# Nanobody design against holo-[acyl-carrier-protein] synthase

The target is holo-[acyl-carrier-protein] synthase from the Terrabacteria group.

Target sequence: MQQVGIDIEEISRFENKTIENDSHFLNKIYTENELDYCFSNAQPARHLAARFCAKEAVVKALSNILNKNLSYSQIEILRRENGSPYVNLIGCEENIAIALSLSHDKDKAIAFVIANKL

Starting nanobody, numbered sequentially like the target: QVQLQESGGGLVQAGGSLRLSCAASGRTSDILAMGWFRQAPGKEREFVTAIIWEIDRTNYADSVKGRFTISRDNAKNTAYLQMNSLKPEDTAVYYCAGREGSMSSDEEAYDYWGQGTQVTVSS

The predicted pose of the binder on its target:
């Protein structure tokens, strides 16, 4: 049975976050791989917001599939070689197929997730 | 440890307003989300609202949307609950709660709790 999740997020909420000043917050949400990617960009806020948004969408989609919620750091948002996003579930025993789409404008990020237990 | 202390409760007429405060002290950097719950006499404790501390993202119970607003003051490590258009049904003990994870409407998810403050709305 397909489950869906969607989330929208203000990019401005992530402005001015830095590894130096906000590591406690960032490490609760993002993996090291995600932080490396986000902060390799000149404007990290867009990329941080998009990944937060994707994690929220995944949590919503998985709420009816899993007995317990995954933490945000267990929901890793990565990029394929062609640049498209995908989800890596860390420490999840269930076999779940997840499709993810991300979009944004200058102010907001949106994420859409379809999940299926295999 | 984190300590939470509510204040601002009291008696108010229906249609009136109150602002509750939740002062956080101790290792406040451990808190990612703050929430407000309430318990009316003889009822189970219920979710009111929550905020993710660092990014000002909020969630509200349907019964309070448009009337209640959660906010924070970073300089004072204090969360606020502005309650407008109060109804007798809002009468309850209001509890501030904090957790290291994201927002949740599930009270069992919260790690830190205040002692509660009474709000009474007279008709």
């Amino acid at each position: 049975m397909q489950q869906v999740g969607i989330d929208i997020e203000e990019i401005s909420r992530f402005e001015n976050k830095t590894i130096e000043n906000d590591s406690h917050f960032l490490n609760k949400i993002y993996t090291e791989n995600e932080l490396d990617y986000c902060f390799s960009n000149a404007q990290p806020a867009r990329h941080l917001a998009a990944r937060f948004c994707a994690k929220e969408a995944v949590v919503k989609a998985l709420s009816n599939i899993l007995n317990k919620n995954l933490s945000y750091s267990q929901i890793e948002i990565l990029r394929r070689e062609n640049g498209s996003p995908y989800v890596n579930l860390i420490g999840c025993e269930e076999n779940i197929a997840i499709a993810l789409s991300l979009s944004h404008d200058k102010d907001k990020a949106i994420a859409f997730v379809i999940a299926n237990k295999l | 440890q984190v300590q939470l202390q509510e204040s601002g409760g009291g008696l108010v007429q229906a249609g009136g307003s109150l602002r509750l405060s939740c002062a956080a002290s101790g290792r406040t950097s451990d808190i990612l989300a703050m929430g407000w719950f309430r318990q009316a006499p003889g009822k189970e404790r219920e979710f009111v609202t929550a905020i993710i501390w660092e990014i000002d993202r909020t969630n509200y119970a349907d019964s309070v949307k448009g009337r209640f607003t959660i906010s924070r003051d970073n300089a004072k490590n204090t969360a606020y609950l502005q309650m407008n258009s109060l109804k007798p049904e809002d009468t309850a003990v209001y509890y501030c709660a904090g957790r290291e994870g994201s927002m949740s409407s599930d009270e069992e998810a919260y790690d830190y709790w205040g002692q509660g403050t009474q709000v009474t709305v007279s008709s």

All structures and changes in binding described here are computed, and none has been confirmed by measurement.

## The CDR2 and CDR3 loops, with CDR1

Does pairing I52V in the binder's CDR2 with S102D in CDR3 favour or disfavour binding? It is predicted to disfavour it, so the starting design remains the incumbent, the best design so far. One swap shortens a hydrophobic side chain and the other adds a negative charge. Neither design has a reliable placement on the target, so contacts cannot show which swap matters.

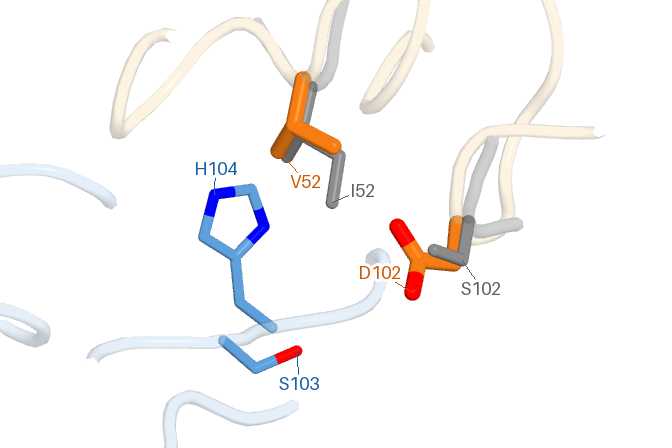
The binder's S102D and I52V near target S103 and H104, with the old binder laid onto the new pose, old side chains in gray, new ones in orange and target residues in blue. Throughout, dashed lines are the polar contacts of just the one model drawn; the text follows the consensus of the predictions, so the two can differ.

Is the variant with I31L in CDR1 and S102W in CDR3 a stronger binder than the incumbent? No, it is predicted to be weaker. Leucine moves the branch point of isoleucine, while tryptophan replaces a small hydroxyl group with a bulky ring system. The binding pose stays uncertain, and the two effects cannot be separated.

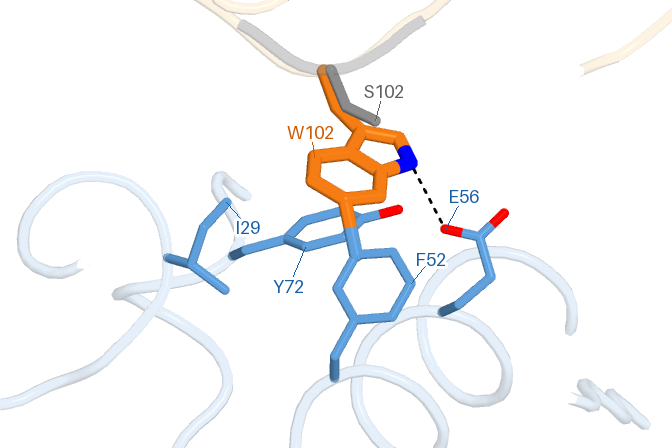
The binder's S102W with target I29, F52, E56 and Y72.

## The CDR1 and CDR2 loops

Would the CDR2 variant E54N outperform the incumbent? No, it is expected to underperform. Asparagine is shorter than glutamate and uncharged. Either difference could matter, but there are no dependable contacts to decide between them.

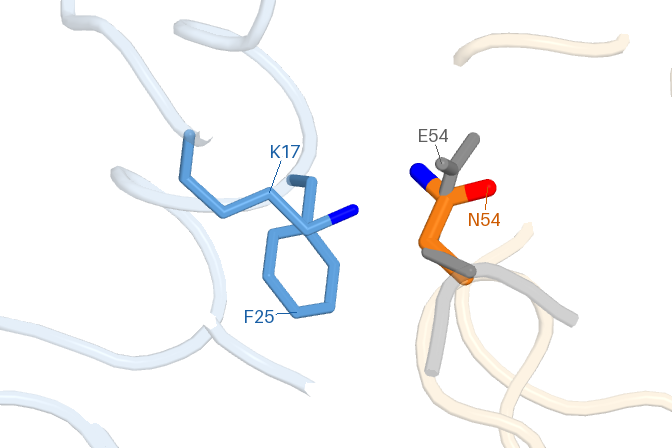
The binder's E54N with target K17 and F25.

Does binding rise after S29D in CDR1? No, predicted binding stays about flat, and the swap is not kept. Aspartate adds a negative charge to the loop, but the nanobody's position on the target is as unclear as before.

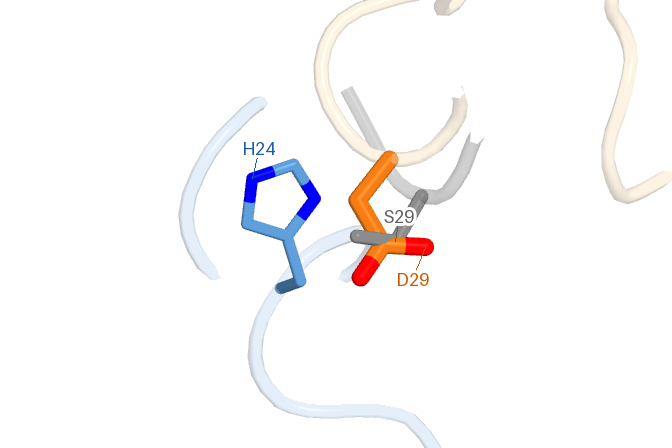
The binder's S29D with target H24.

Does I55T in CDR2 strengthen, weaken or preserve binding? It weakens it, by the computed estimate. Threonine keeps isoleucine's branching but is smaller and more polar. Losing hydrophobic surface is a plausible cost, though neither model is firm enough to show it.

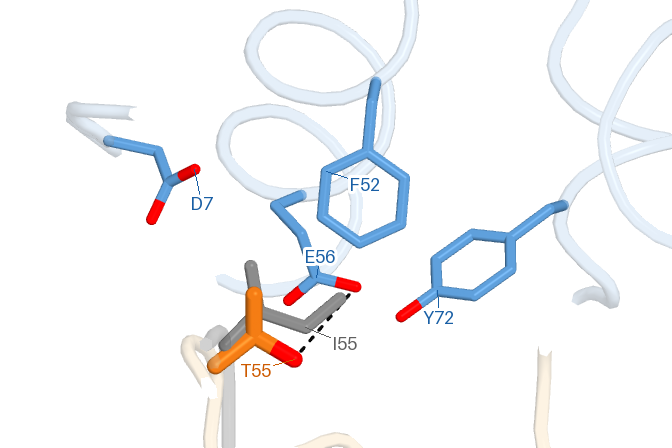
The binder's I55T with target D7, F52, E56 and Y72, the old binder laid onto the new pose.

Does D30E in CDR1 leave affinity intact? Yes, predicted affinity is about the same, and the incumbent stays. Glutamate carries the same charge on a slightly longer arm. Neither residue can be assigned a partner on the target.

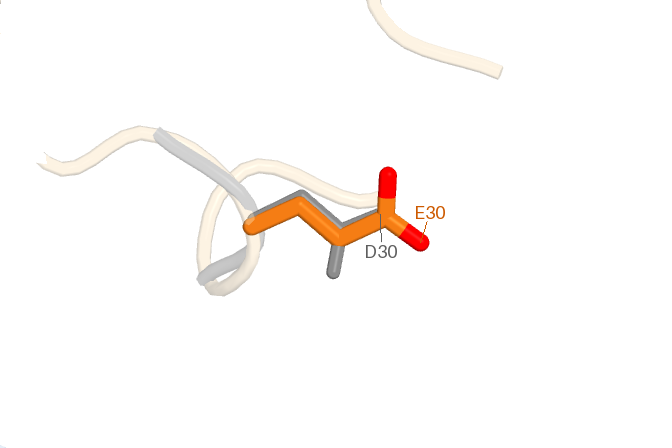
The binder's D30E, with no target residue close enough to be drawn.

How do D30W and L32T, both in CDR1, affect binding? Together they are predicted to disfavour it. An acid becomes a large aromatic residue, while a nearby leucine becomes smaller and polar. With the pose still unresolved, contacts offer no explanation.

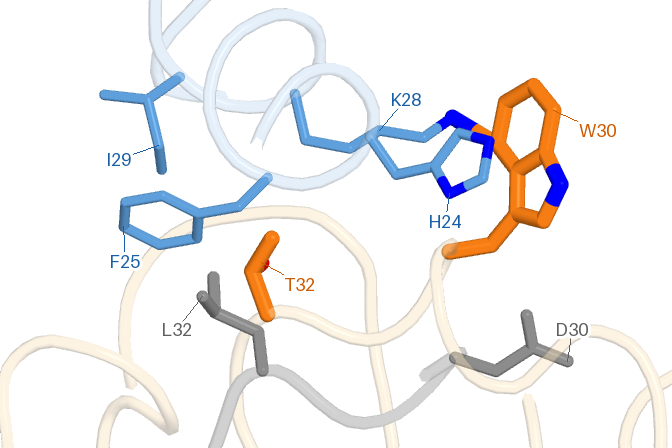
The binder's L32T and D30W with target H24, F25, K28 and I29.

## The CDR3 loop, with CDR2

Is the variant with S102R and S104T in CDR3 a stronger binder than the incumbent? Yes, it is predicted to be stronger, and it becomes the new incumbent. The model now gives a credible pose. The binder's R102 lies against target V59 and Y72, and forms hydrogen bonds to target N69 and the backbone of L70. The binder's T104 makes no consistent contact.

Arginine suits such a site because its long stem can cover hydrophobic surface while its tip donates hydrogen bonds. The contacts point toward R102, but the swaps are not tested apart, so the gain belongs to the pair.

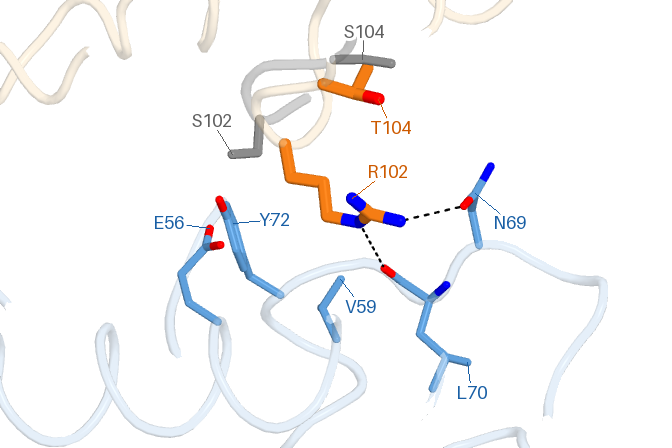
The binder's S102R and S104T with target E56, V59, N69, L70 and Y72.

Would a variant with M103L and T104G in CDR3 outperform the incumbent? Yes, it is expected to, and both swaps are carried forward. The binder's M103 only grazes target Y72, whereas L103 nestles against target E56, V59, S71 and Y72. Its backbone also forms hydrogen bonds to target N69 and the backbone of L70. The binder's G104 brushes target N69, where T104 has no lasting contact.

The rest of the loop adjusts. The binder's G101 gains a backbone-to-backbone hydrogen bond with target Y72, and its D106 gains a hydrogen bond to target N69. Its R102 now rests on N69 instead of bonding to it, and leaves V59. In CDR2, the binder's R57 is no longer near the like charge of target K60. Glycine's flexibility may let leucine settle in, though neither swap can take the credit alone.

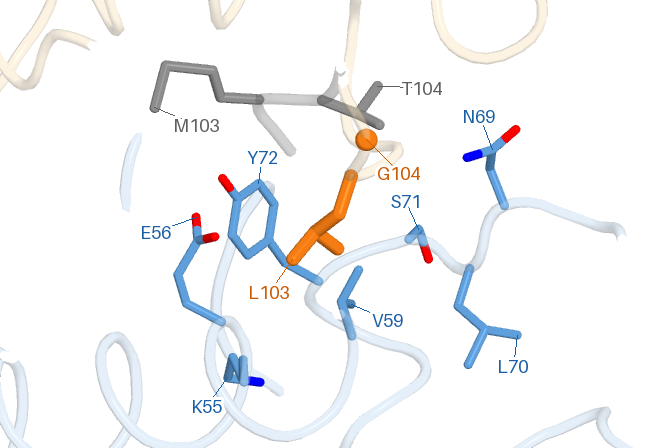
The binder's M103L and T104G with target K55, E56, V59, N69, L70, S71 and Y72, the old binder laid onto the new pose.

Does binding rise after R57I in CDR2 and L103E in CDR3? No, predicted binding falls sharply, and the variant has no trustworthy pose. In the incumbent, the binder's R57 forms salt bridges with target D7 and E9 and lies against target R13 and F52. Isoleucine cannot make those salt bridges. Meanwhile, glutamate puts a negative charge where the binder's L103 meets target V59, Y72 and the acidic E56. Either swap could plausibly account for the loss.

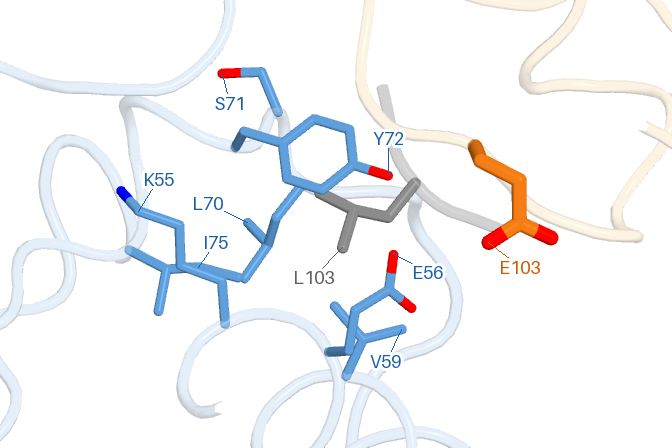
The binder's L103E with target K55, E56, V59, L70, S71, Y72 and I75, the variant laid onto the earlier design's pose.

## The CDR1 loop

Does I31D strengthen, weaken or preserve binding? By the computed estimate, it weakens it greatly. The binder's I31 makes only glancing contact with target K28, and an acid might seem a good match for that lysine. Yet with aspartate the pose becomes uncertain. So light a contact does not explain so large a loss, and isoleucine may instead help shape the loop.

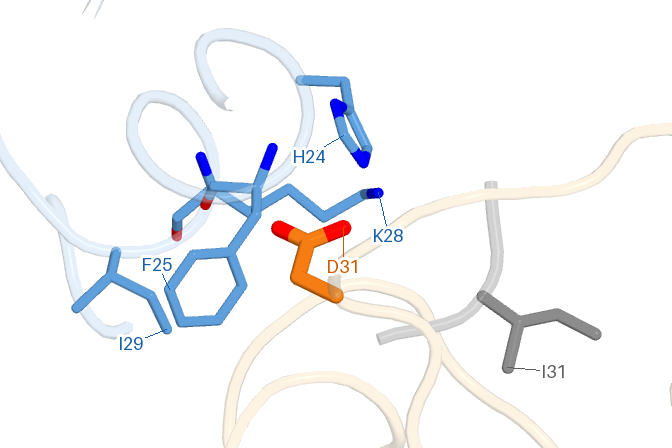
The binder's I31D with target H24, F25, K28 and I29, the variant laid onto the earlier design's pose.

Do S29R and I31N together leave affinity intact? No, predicted affinity drops steeply, again with no reliable pose. In the incumbent, the backbone of the binder's S29 forms a hydrogen bond to target K28. Arginine would bring a like charge near that lysine, while asparagine again makes binder position 31 polar. The result fits a preference for isoleucine there, but does not isolate it.

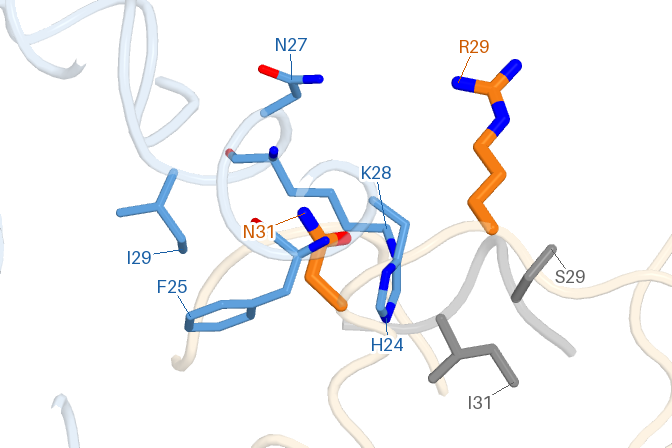
The binder's S29R and I31N with target H24, F25, N27, K28 and I29, the variant laid onto the earlier design's pose.

Does S29D favour or disfavour binding in the current incumbent? It is predicted to favour it, and this variant takes over. The binder's D29 keeps the backbone hydrogen bond to target K28, adds one to target H24 and rests against that histidine. The backbone of the binder's I31 also bonds to K28.

In CDR3, the binder's R102 regains target V59 and goes from resting on target N69 to bonding with it, while its L103 loses contact with V59 and the backbone bond to N69. An acid may suit the surroundings of target K28, although no salt bridge appears. The same swap makes little difference in the starting design, which suggests that it helps only once the revised CDR3 positions the nanobody.

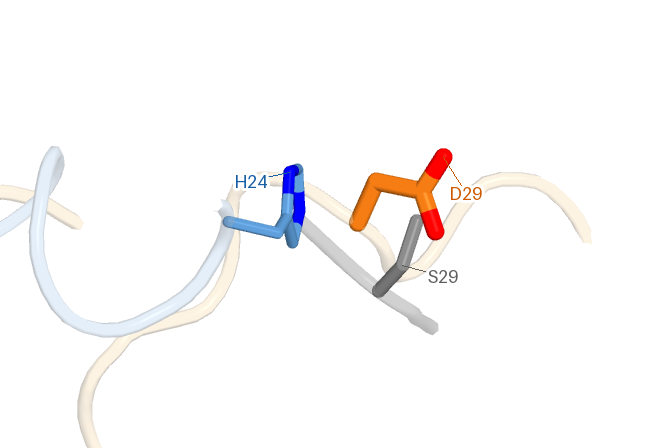
The binder's S29D with target H24.

## Across the three loops

Is the variant with L32F in CDR1 and A109T in CDR3 a stronger binder than the incumbent? No, it is predicted to be much weaker. Like leucine, the binder's F32 sits against target F25, K28, I29 and Y72. At binder position 109, both residues merely skim target N69.

The losses lie elsewhere. The binder's I55 leaves target F52, and its G101 and L103 lose their backbone hydrogen bonds with target Y72. The larger ring may disturb the fit around Y72, but a contribution from A109T cannot be excluded.

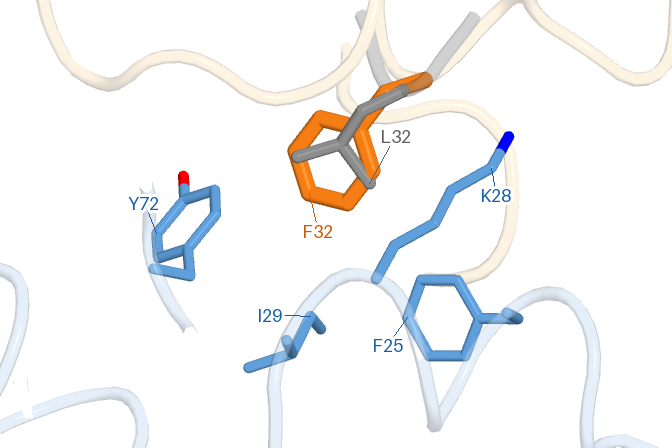
The binder's L32F with target F25, K28, I29 and Y72.

Would the CDR2 variant D56R outperform the incumbent? No, it is expected to underperform and is not kept. The backbone of the binder's D56 forms a hydrogen bond to target R13, whereas R56 hardly reaches that residue. The binder's R102 also loses its bond to target N69. Reversing the charge beside target R13 and the binder's own R57 probably introduces repulsion.

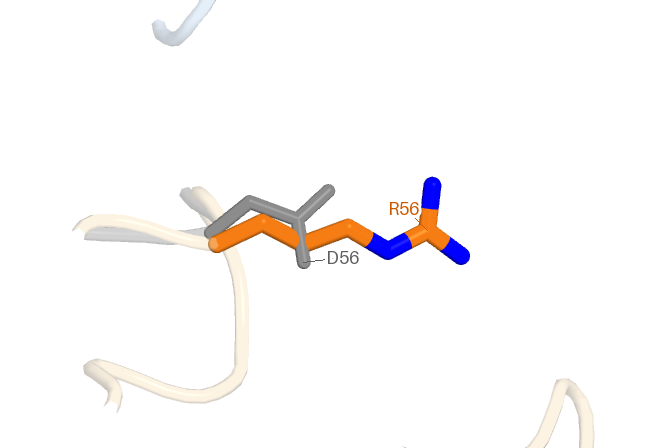
The binder's D56R, with no target residue close enough to be drawn.

## The whole interface

The best design carries S29D, S102R, M103L and S104G, the last reached by way of threonine. It is predicted to bind far better than the starting nanobody, though its modelled interface is only moderately certain.

Final sequence: QVQLQESGGGLVQAGGSLRLSCAASGRTDDILAMGWFRQAPGKEREFVTAIIWEIDRTNYADSVKGRFTISRDNAKNTAYLQMNSLKPEDTAVYYCAGREGRLGSDEEAYDYWGQGTQVTVSS

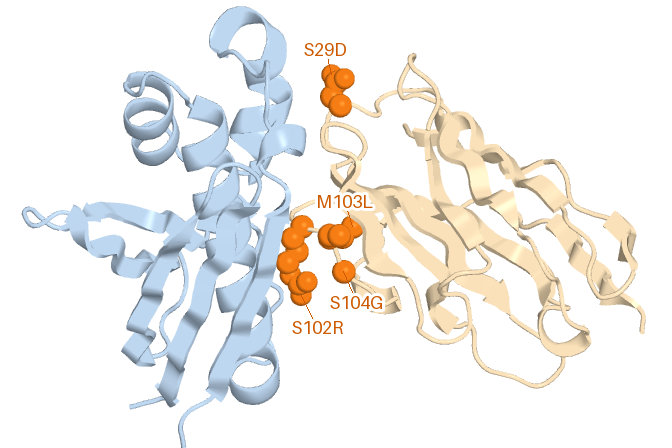
The whole final complex, with the target in pale blue, the binder in pale orange and the side chains that differ from the start as orange spheres.

The predictions favour a hydrophobic centre, where binder L32, I52 and I55 together cover the target's helical surface at F14, F25, I29, F52 and Y72. Beside it, they favour a long positive side chain at binder position 57, reaching target D7, E9 and E56. Acids are preferred at binder positions 29, 54 and 56, whose backbones bond to target H24 and K28, K17, and R13 respectively.

In CDR3, the favoured combination is R102, L103 and a flexible G104. Arginine spans target V59 and Y72 and bonds to the N69–L70 loop, while the backbones of binder G101 and L103 hold target Y72 and binder D106 bonds to target N69.

Single swaps argue against aspartate at binder position 31, asparagine at 54, threonine at 55 and arginine at 56. With less certainty, since the evidence comes from paired swaps, the predictions also discourage changing leucine at binder position 32, removing the charge at 57, or placing an acid at 102 or 103.